User: The target is SKP1-like protein 18 from Brassicaceae.

Target sequence: MSSNKILLTSSDGESFEIDEAVARKFLIIVHMMEDNCAGEAIPLENVTGDILSKIIEYAKMHVNEPSEEDEDEEAKKNLDSWDAKFMEKLDLETIFKIILAANYLNFEGLLGFASQTVADYIKDKTPEEVREIFNIENDFTPEEEEEIRKENAWTFNE

Starting minibinder: QSEREMRFEAGQLVLLEMAVSAVDSEEDKERVRREFAEELEERRGESPAVALDRLYYWVLRVMAQ

Co-folded model of the target and the binder:
């Protein structure tokens, strides 16, 4: 036996074998690993294989993350560059799914990074644009829209 | 579940991160998290569009302080 491997199964049945160090990024799984005799596959019922593969890719890149005290600025710059490329190639819907999956897995690093990425995207948008980004079109009655506008008139005057 | 519910849940997490990032101290971040949870509870039962819009305005207020 060479190394500890953790078996995960996505909601659509895809299997993943990852190192224990990588799996420990998913805090919801850590307790299961302590109680998992015989190394049975851990089912992840809310995460498709496509999304899980992306999450595992991020986790592998971050398993030996440099600490703030390391002062290795080149390694930190390379990781930041990798992170930017990782997120840039994803469409918004995929990023939403990653946010939800990272939250389910209690993967704080990815949750923070992915949600901040969307937050940065929307911070200069109007309330109407943000509404459309979160895609709740046709949910607003005219009465609801007017009420919200009145509640927040201070934003429209500045 | 539905696509709308998924986007609402993701939106909550985004808006929370936006508000927490707008303040510096851990005391203020803890206060913002607590206040956001109260806002979210107050919006329970509203349509996802209405709730997210109101949460976004609340975040704008946090950022303006």
């Amino acid at each position: 036996m060479s190394s500890n491997k953790i078996l995960l199964t996505s909601s659509d049945g895809e299997s993943f074998e990852i190192d224990e160090a990588v799996a420990r990024k998913f805090l919801i799984i850590v307790h299961m690993m302590e109680d998992n005799c015989a190394g049975e596959a851990i089912p992840l019922e809310n995460v498709t294989g496509d999304i899980l593969s992306k999450i595992i890719e991020y986790a592998k890149m971050h398993v030996n993350e440099p600490s703030e005290e390391d002062e290795d600025e080149e390694a930190k710059k390379n990781l930041d560059s990798w992170d930017a490329k990782f997120m840039e190639k994803l469409d918004l819907e995929t990023i939403f799914k990653i946010i939800l999956a990272a939250n389910y897995l209690n993967f704080e690093g990815l949750l923070g990074f992915a949600s901040q990425t969307v937050a940065d995207y929307i911070k200069d948008k109007t309330p109407e644009e943000v509404r459309e980004i979160f895609n709740i079109e046709n949910d607003f009655t005219p009465e609801e829209e007017e009420e919200i506008r009145k509640e927040n008139a201070w934003t429209f005057n500045e | 579940q539905s696509e709308r519910e998924m986007r609402f849940e993701a939106g909550q997490l985004v808006l929370l991160e936006m508000a927490v990032s707008a303040v510096d101290s851990e005391e203020d971040k803890e206060r913002v998290r607590r206040e956001f949870a109260e806002e979210l509870e107050e919006r329970r039962g509203e349509s996802p569009a209405v709730a997210l819009d109101r949460l976004y305005y609340w975040v704008l207020r946090v950022m303006a302080q």

All structures and outcomes here are computed predictions, so real binding may differ.

What does G11A+V50A do to the binder?

Expert: It ranks better than the start and becomes the reference, the design that later substitutions build on and are compared with. In helix 1, G11 only grazes the target's F134, whereas A11 rests against it. In helix 3, A50 keeps valine's contact with target F140 but loses I148. Alanine may fill a small gap at position 11 and steady both helices, though neither substitution can be credited alone.

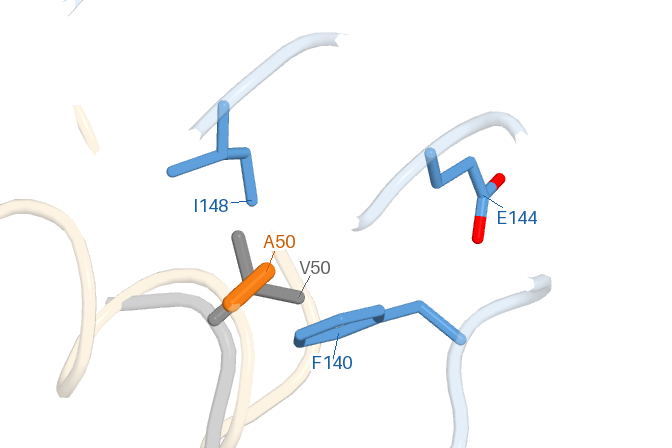
V50A is shown with the old side chain in gray, the new one in orange, and target residues F140, E144 and I148 in blue. In every panel, a dashed line is a polar contact in that particular model; the description keeps to bonds found in a majority of the models.

User: What about R7H+S47H?

Expert: Predicted affinity is about the same, so the reference stays. In helix 1, H7 trades arginine's hydrogen bond to the target's N135 backbone for bonds to E93 and the F134 backbone. In the binder's loop, H47 loses serine's hydrogen bond to target D139. The gains and losses may cancel.

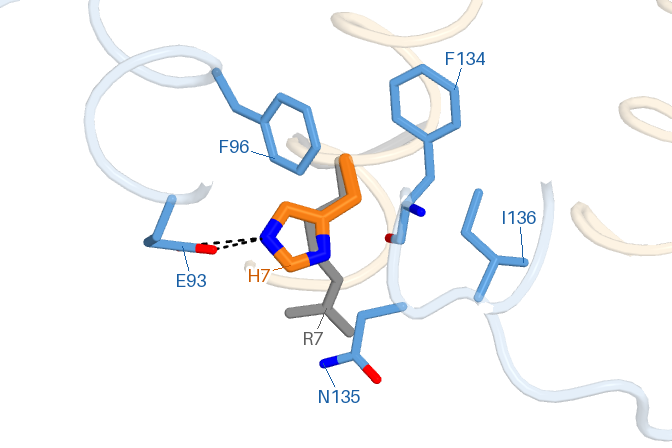
R7H is shown with target E93, F96, F134 and N135.

User: And R7L+S47N, at the same positions?

Expert: This step ranks level with the reference and is not kept. L7 gives up the hydrogen bond to target N135 but lies against that residue and F96, while N47 preserves the bond to target D139. Nonpolar contact may make up for the missing bond.

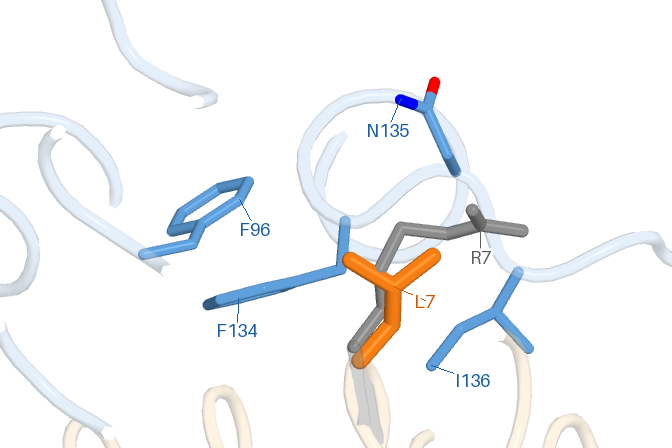
R7L appears beside target F96, F134 and N135.

User: How does D53Q+R61Y fare in helix 3?

Expert: The modelled interaction gets weaker. D53's salt bridge with target R131 becomes a hydrogen bond from the neutral Q53. Y61 still touches target W154 but lacks arginine's hydrogen bond to N152. Either lost interaction could account for the decline.

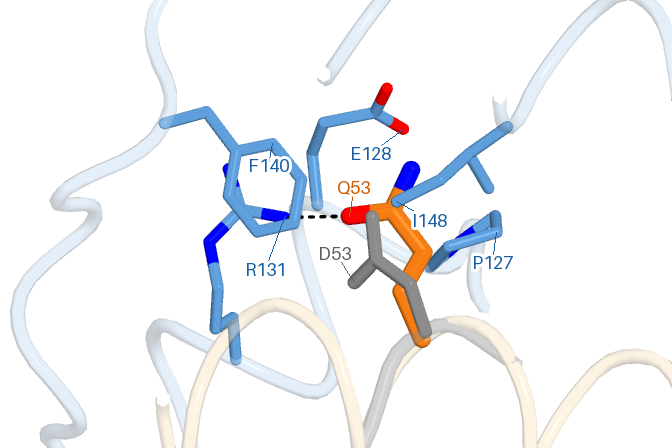
D53Q is drawn with target P127, R131, F140 and I148.

User: What happens with F8I+L52P?

Expert: It ranks far worse. I8 touches target I136, as F8 does. In helix 3, L52 lies against target V130 and R131, but P52 meets I136 instead. Proline lacks the backbone hydrogen that helical bonding needs, so a disturbed helix is a plausible cause, although F8I may contribute.

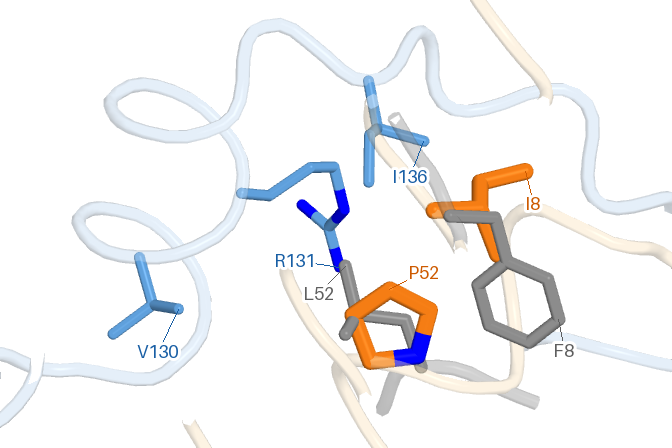
L52P+F8I is shown near target V130, R131 and I136.

User: What does A11I+E17R give?

Expert: Predicted affinity is lower. I11 still meets target F134, but the binder's V14 loses that contact and its F8 loses target I136, suggesting that the branched side chain crowds its neighbours. Further along helix 1, R17 keeps glutamate's contacts with target S115 and Q116, reaches G112 and hydrogen-bonds to Q116. It also reverses the charge, with an effect that cannot be separated here.

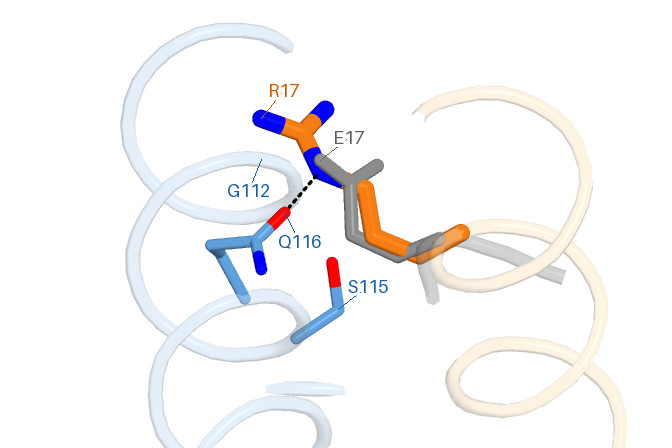
E17R is pictured with target G112, S115 and Q116.

User: How about R54H+L60Q?

Expert: The ranking hardly moves, and the reference stands. H54 stays against target I148 but loses the salt bridge to E151. Also in helix 3, L60 only brushes target T155, whereas Q60 touches F156 and hydrogen-bonds to the K123 backbone. Either these gains compensate, or the salt bridge matters little.

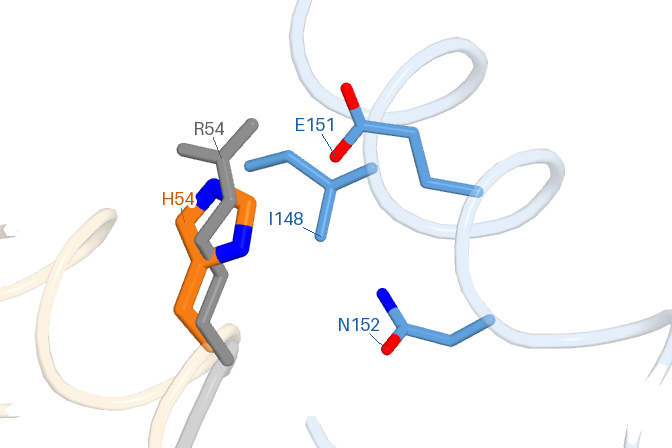
R54H is shown beside target I148, E151 and N152.

User: What comes of E17Q+M18L?

Expert: The modelled interaction gets stronger, and this becomes the reference, with G11A+V50A retained. Q17 remains against target S115 and Q116 and adds a hydrogen bond to Q116, while the binder's S21 loses its own bond to that residue. L18 meets target A119, I122 and K123, just as methionine does, and binder V14 now reaches I122 too. A neutral amide beside a less flexible hydrophobic residue may seat helix 1 better, but their separate contributions are unknown.

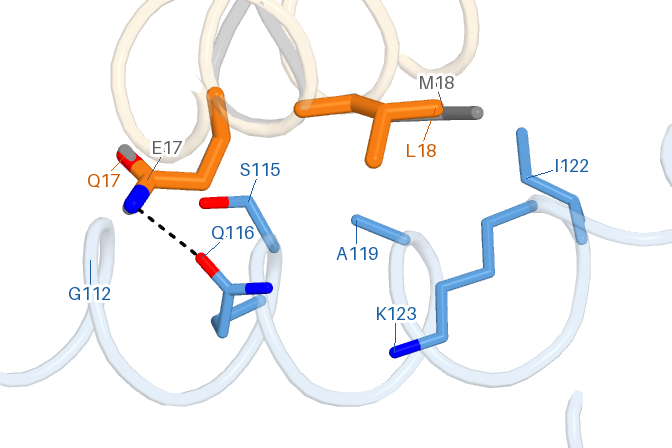
M18L+E17Q appears with target S115, Q116, A119, I122 and K123.

User: What is the effect of M6W+R54Y?

Expert: Predicted affinity is essentially unchanged, so neither is carried forward. In helix 1, W6 extends methionine's contact with target L100 to E93, F96 and K97. Y54 keeps touching target I148 and replaces the E151 salt bridge with a hydrogen bond. Binder R4 and R7 lose bonds to the target backbone, which may offset the wider contact.

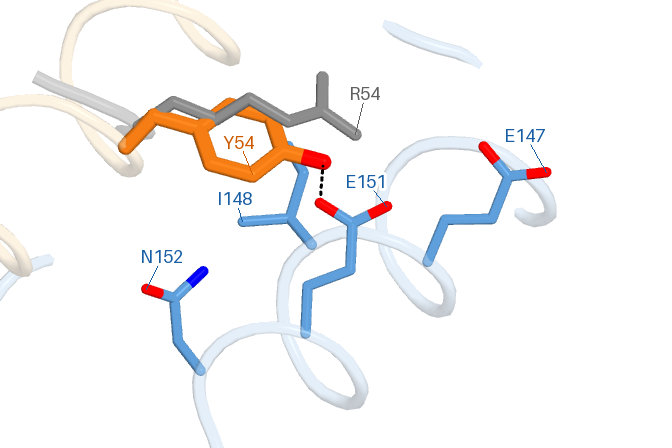
R54Y is drawn among target E147, I148, E151 and N152.

User: And E3Y+Q17L?

Expert: The modelled interaction gets much weaker. Early in helix 1, Y3 removes a negative charge near target E93 but finds no lasting contact. L17 still touches target S115 and Q116, yet cannot form glutamine's hydrogen bond. A nonpolar side chain probably suits this polar patch poorly, though a cost from E3Y cannot be excluded.

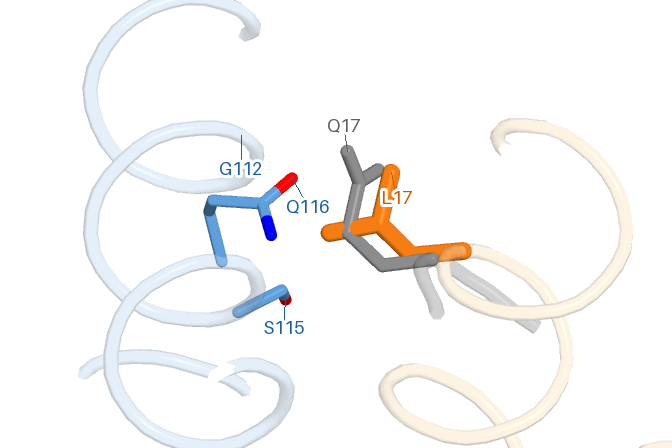
Q17L is shown with target G112, S115 and Q116.

User: Where does R7E+S21L land?

Expert: It ranks far worse than the reference. E7 stays beside target N135 but loses arginine's hydrogen bonds to the F134 and N135 backbone. L21 presses against target Q116, which serine only skims. Since L7 is tolerated earlier without such bonds, the likelier causes are a negative charge near backbone carbonyls, a leucine against polar Q116, or both.

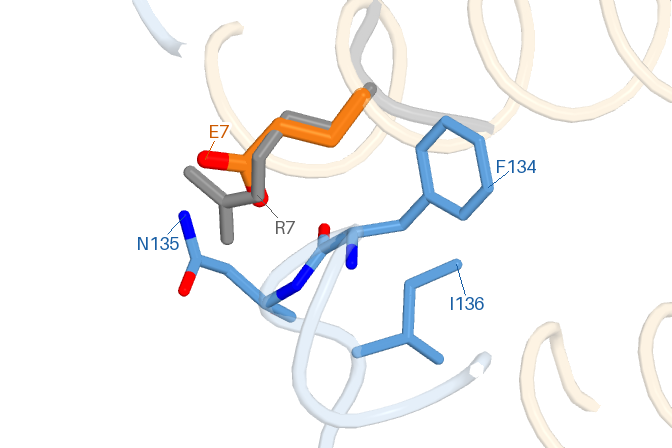
R7E is pictured next to target F134, N135 and I136.

User: What does R7Y+R61K do?

Expert: The modelled interaction is about as strong as before, and the reference is unchanged. Y7 replaces arginine's backbone bonds with a hydrogen bond to target N135 and contacts with the aromatic F96 and F134. K61 keeps target W154 but loses the bond to N152. That loss is tolerated here, hinting that the decline with D53Q+R61Y comes from Q53 or from the tyrosine itself.

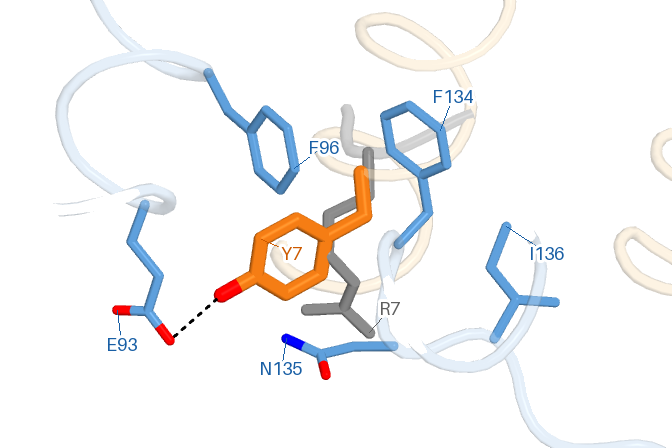
R7Y appears with target F96, F134 and N135.

User: How does R54H+Y56W compare?

Expert: It ranks about the same and is set aside. H54 again loses the salt bridge to target E151. In helix 3, W56 keeps tyrosine's contacts with target K125, P127 and V130 and spreads onto I122 and K123. It retains the hydrogen bond to the K125 backbone but not to I122. Either aromatic side chain seems to fit.

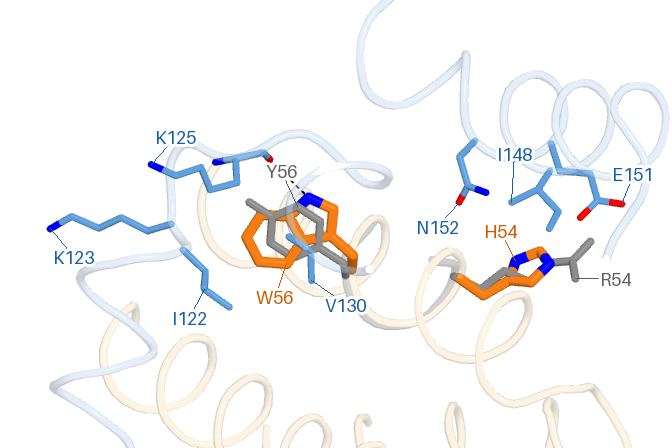
Y56W+R54H is shown with target I122, K123, K125, V130, I148 and E151.

User: What about L13T+L18W in helix 1?

Expert: Predicted affinity is much lower. L13 spans target I99 and N103, while the shorter T13 reaches only I99. W18 has the same partners as leucine, but binder V14 loses target S115 and I122. Tryptophan may wedge the helix away, and threonine is less suited to a helix, so both are possible causes.

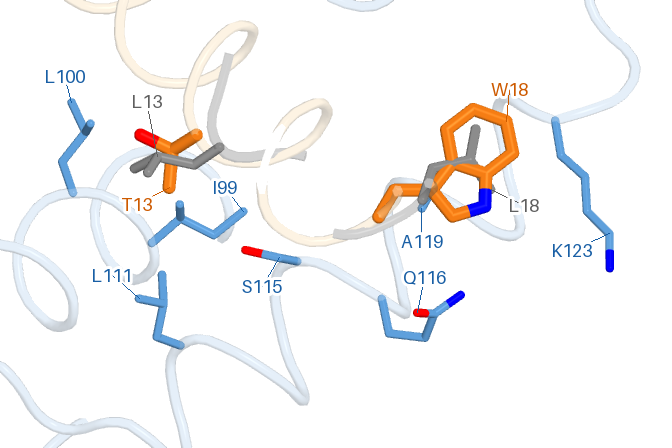
L18W+L13T is drawn with target I99, L100, S115, A119 and K123.

User: What follows from F8Y+L52W?

Expert: This step ranks far worse. Y8 keeps the contact with target I136, and W52 adds F134 to leucine's partners V130, R131 and I136. Meanwhile, binder R7 loses its bond to the target's F134 backbone, and binder R4 exchanges its usual interactions for a salt bridge with target E137. The extra bulk may shift helix 1, although the contacts do not clearly explain so large a drop.

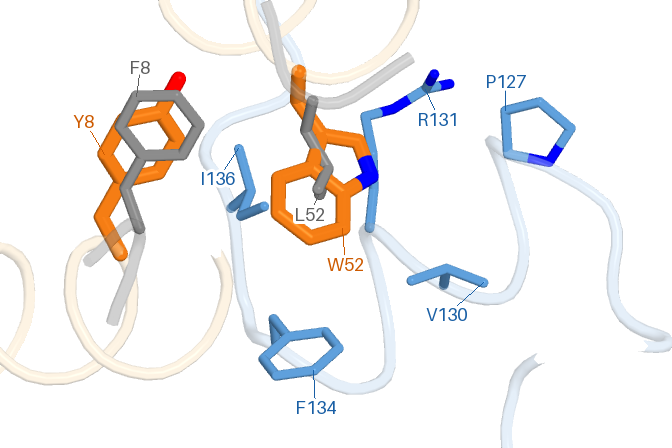
L52W+F8Y appears beside target V130, R131, F134 and I136.

User: And L13R+L60R?

Expert: Predicted affinity holds roughly steady, so the reference stays. R13 touches target I99 and N103 as leucine does, perhaps through the nonpolar stem of its side chain. R60 swaps leucine's contact with target T155 for a hydrogen bond to the K125 backbone. Neither position appears to require leucine.

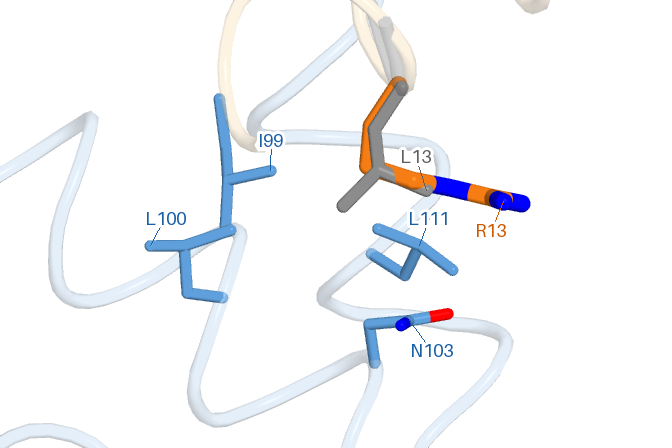
L13R is pictured with target I99, L100, N103 and L111.

User: How does R4E+R54K turn out?

Expert: It ranks on a par with the reference and is not adopted. E4 loses the salt bridge to target D139, keeps the bond to the E137 backbone despite their like charges, and gains contact with I136. K54 loses arginine's hold on target I148 and E151. The lack of a penalty suggests that these salt bridges contribute little.

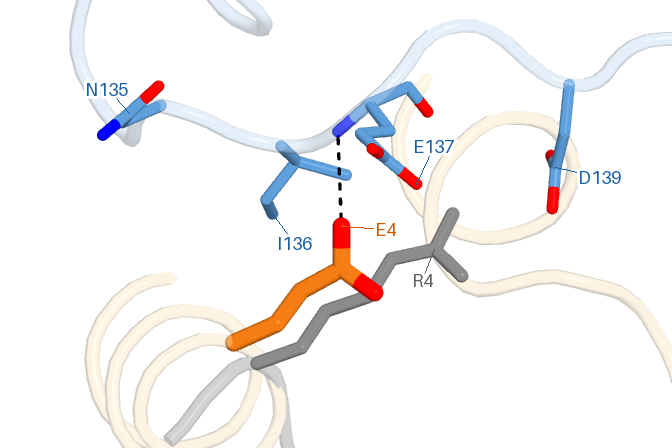
R4E is shown near target I136, E137 and D139.

User: Which design is best overall, and what does this target want from a binder?

Expert: The best carries G11A+E17Q+M18L+V50A. It ranks far better than the start, and its interface is predicted with confidence.

Final sequence: QSEREMRFEAAQLVLLQLAVSAVDSEEDKERVRREFAEELEERRGESPAAALDRLYYWVLRVMAQ

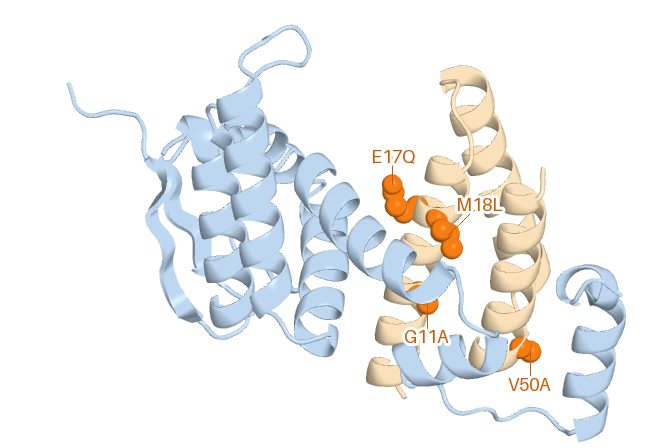
The final complex is shown with the target in pale blue, the binder in pale orange, and side chains that differ from the start as orange spheres.

The predictions favor a close fit along binder helices 1 and 3, though paired substitutions make each position's preference an inference. In helix 1, they favor a small A11 against target F134, a polar Q17 bonding to target Q116, and medium-sized hydrophobic V14 and L18 around target A119 and I122. Binder F8 covers target I136, and position 13 accepts leucine or arginine, both long enough to reach target N103.

In helix 3, they favor A50 against target F140, L52 against V130 and I136, an acidic D53 paired with R131, and an aromatic residue at position 56. Binder Y57 also makes broad contact but, like V14, is never varied. Binder positions 4, 6, 47, 54 and 60 tolerate the alternatives tried, and position 7 accepts histidine, leucine or tyrosine.

The predictions argue against proline or tryptophan at binder position 52, added bulk at 11 or 18, leucine at 17 or 21, glutamate at 7, and removing the charge at 53. Larger side chains often touch more of this target without raising predicted affinity.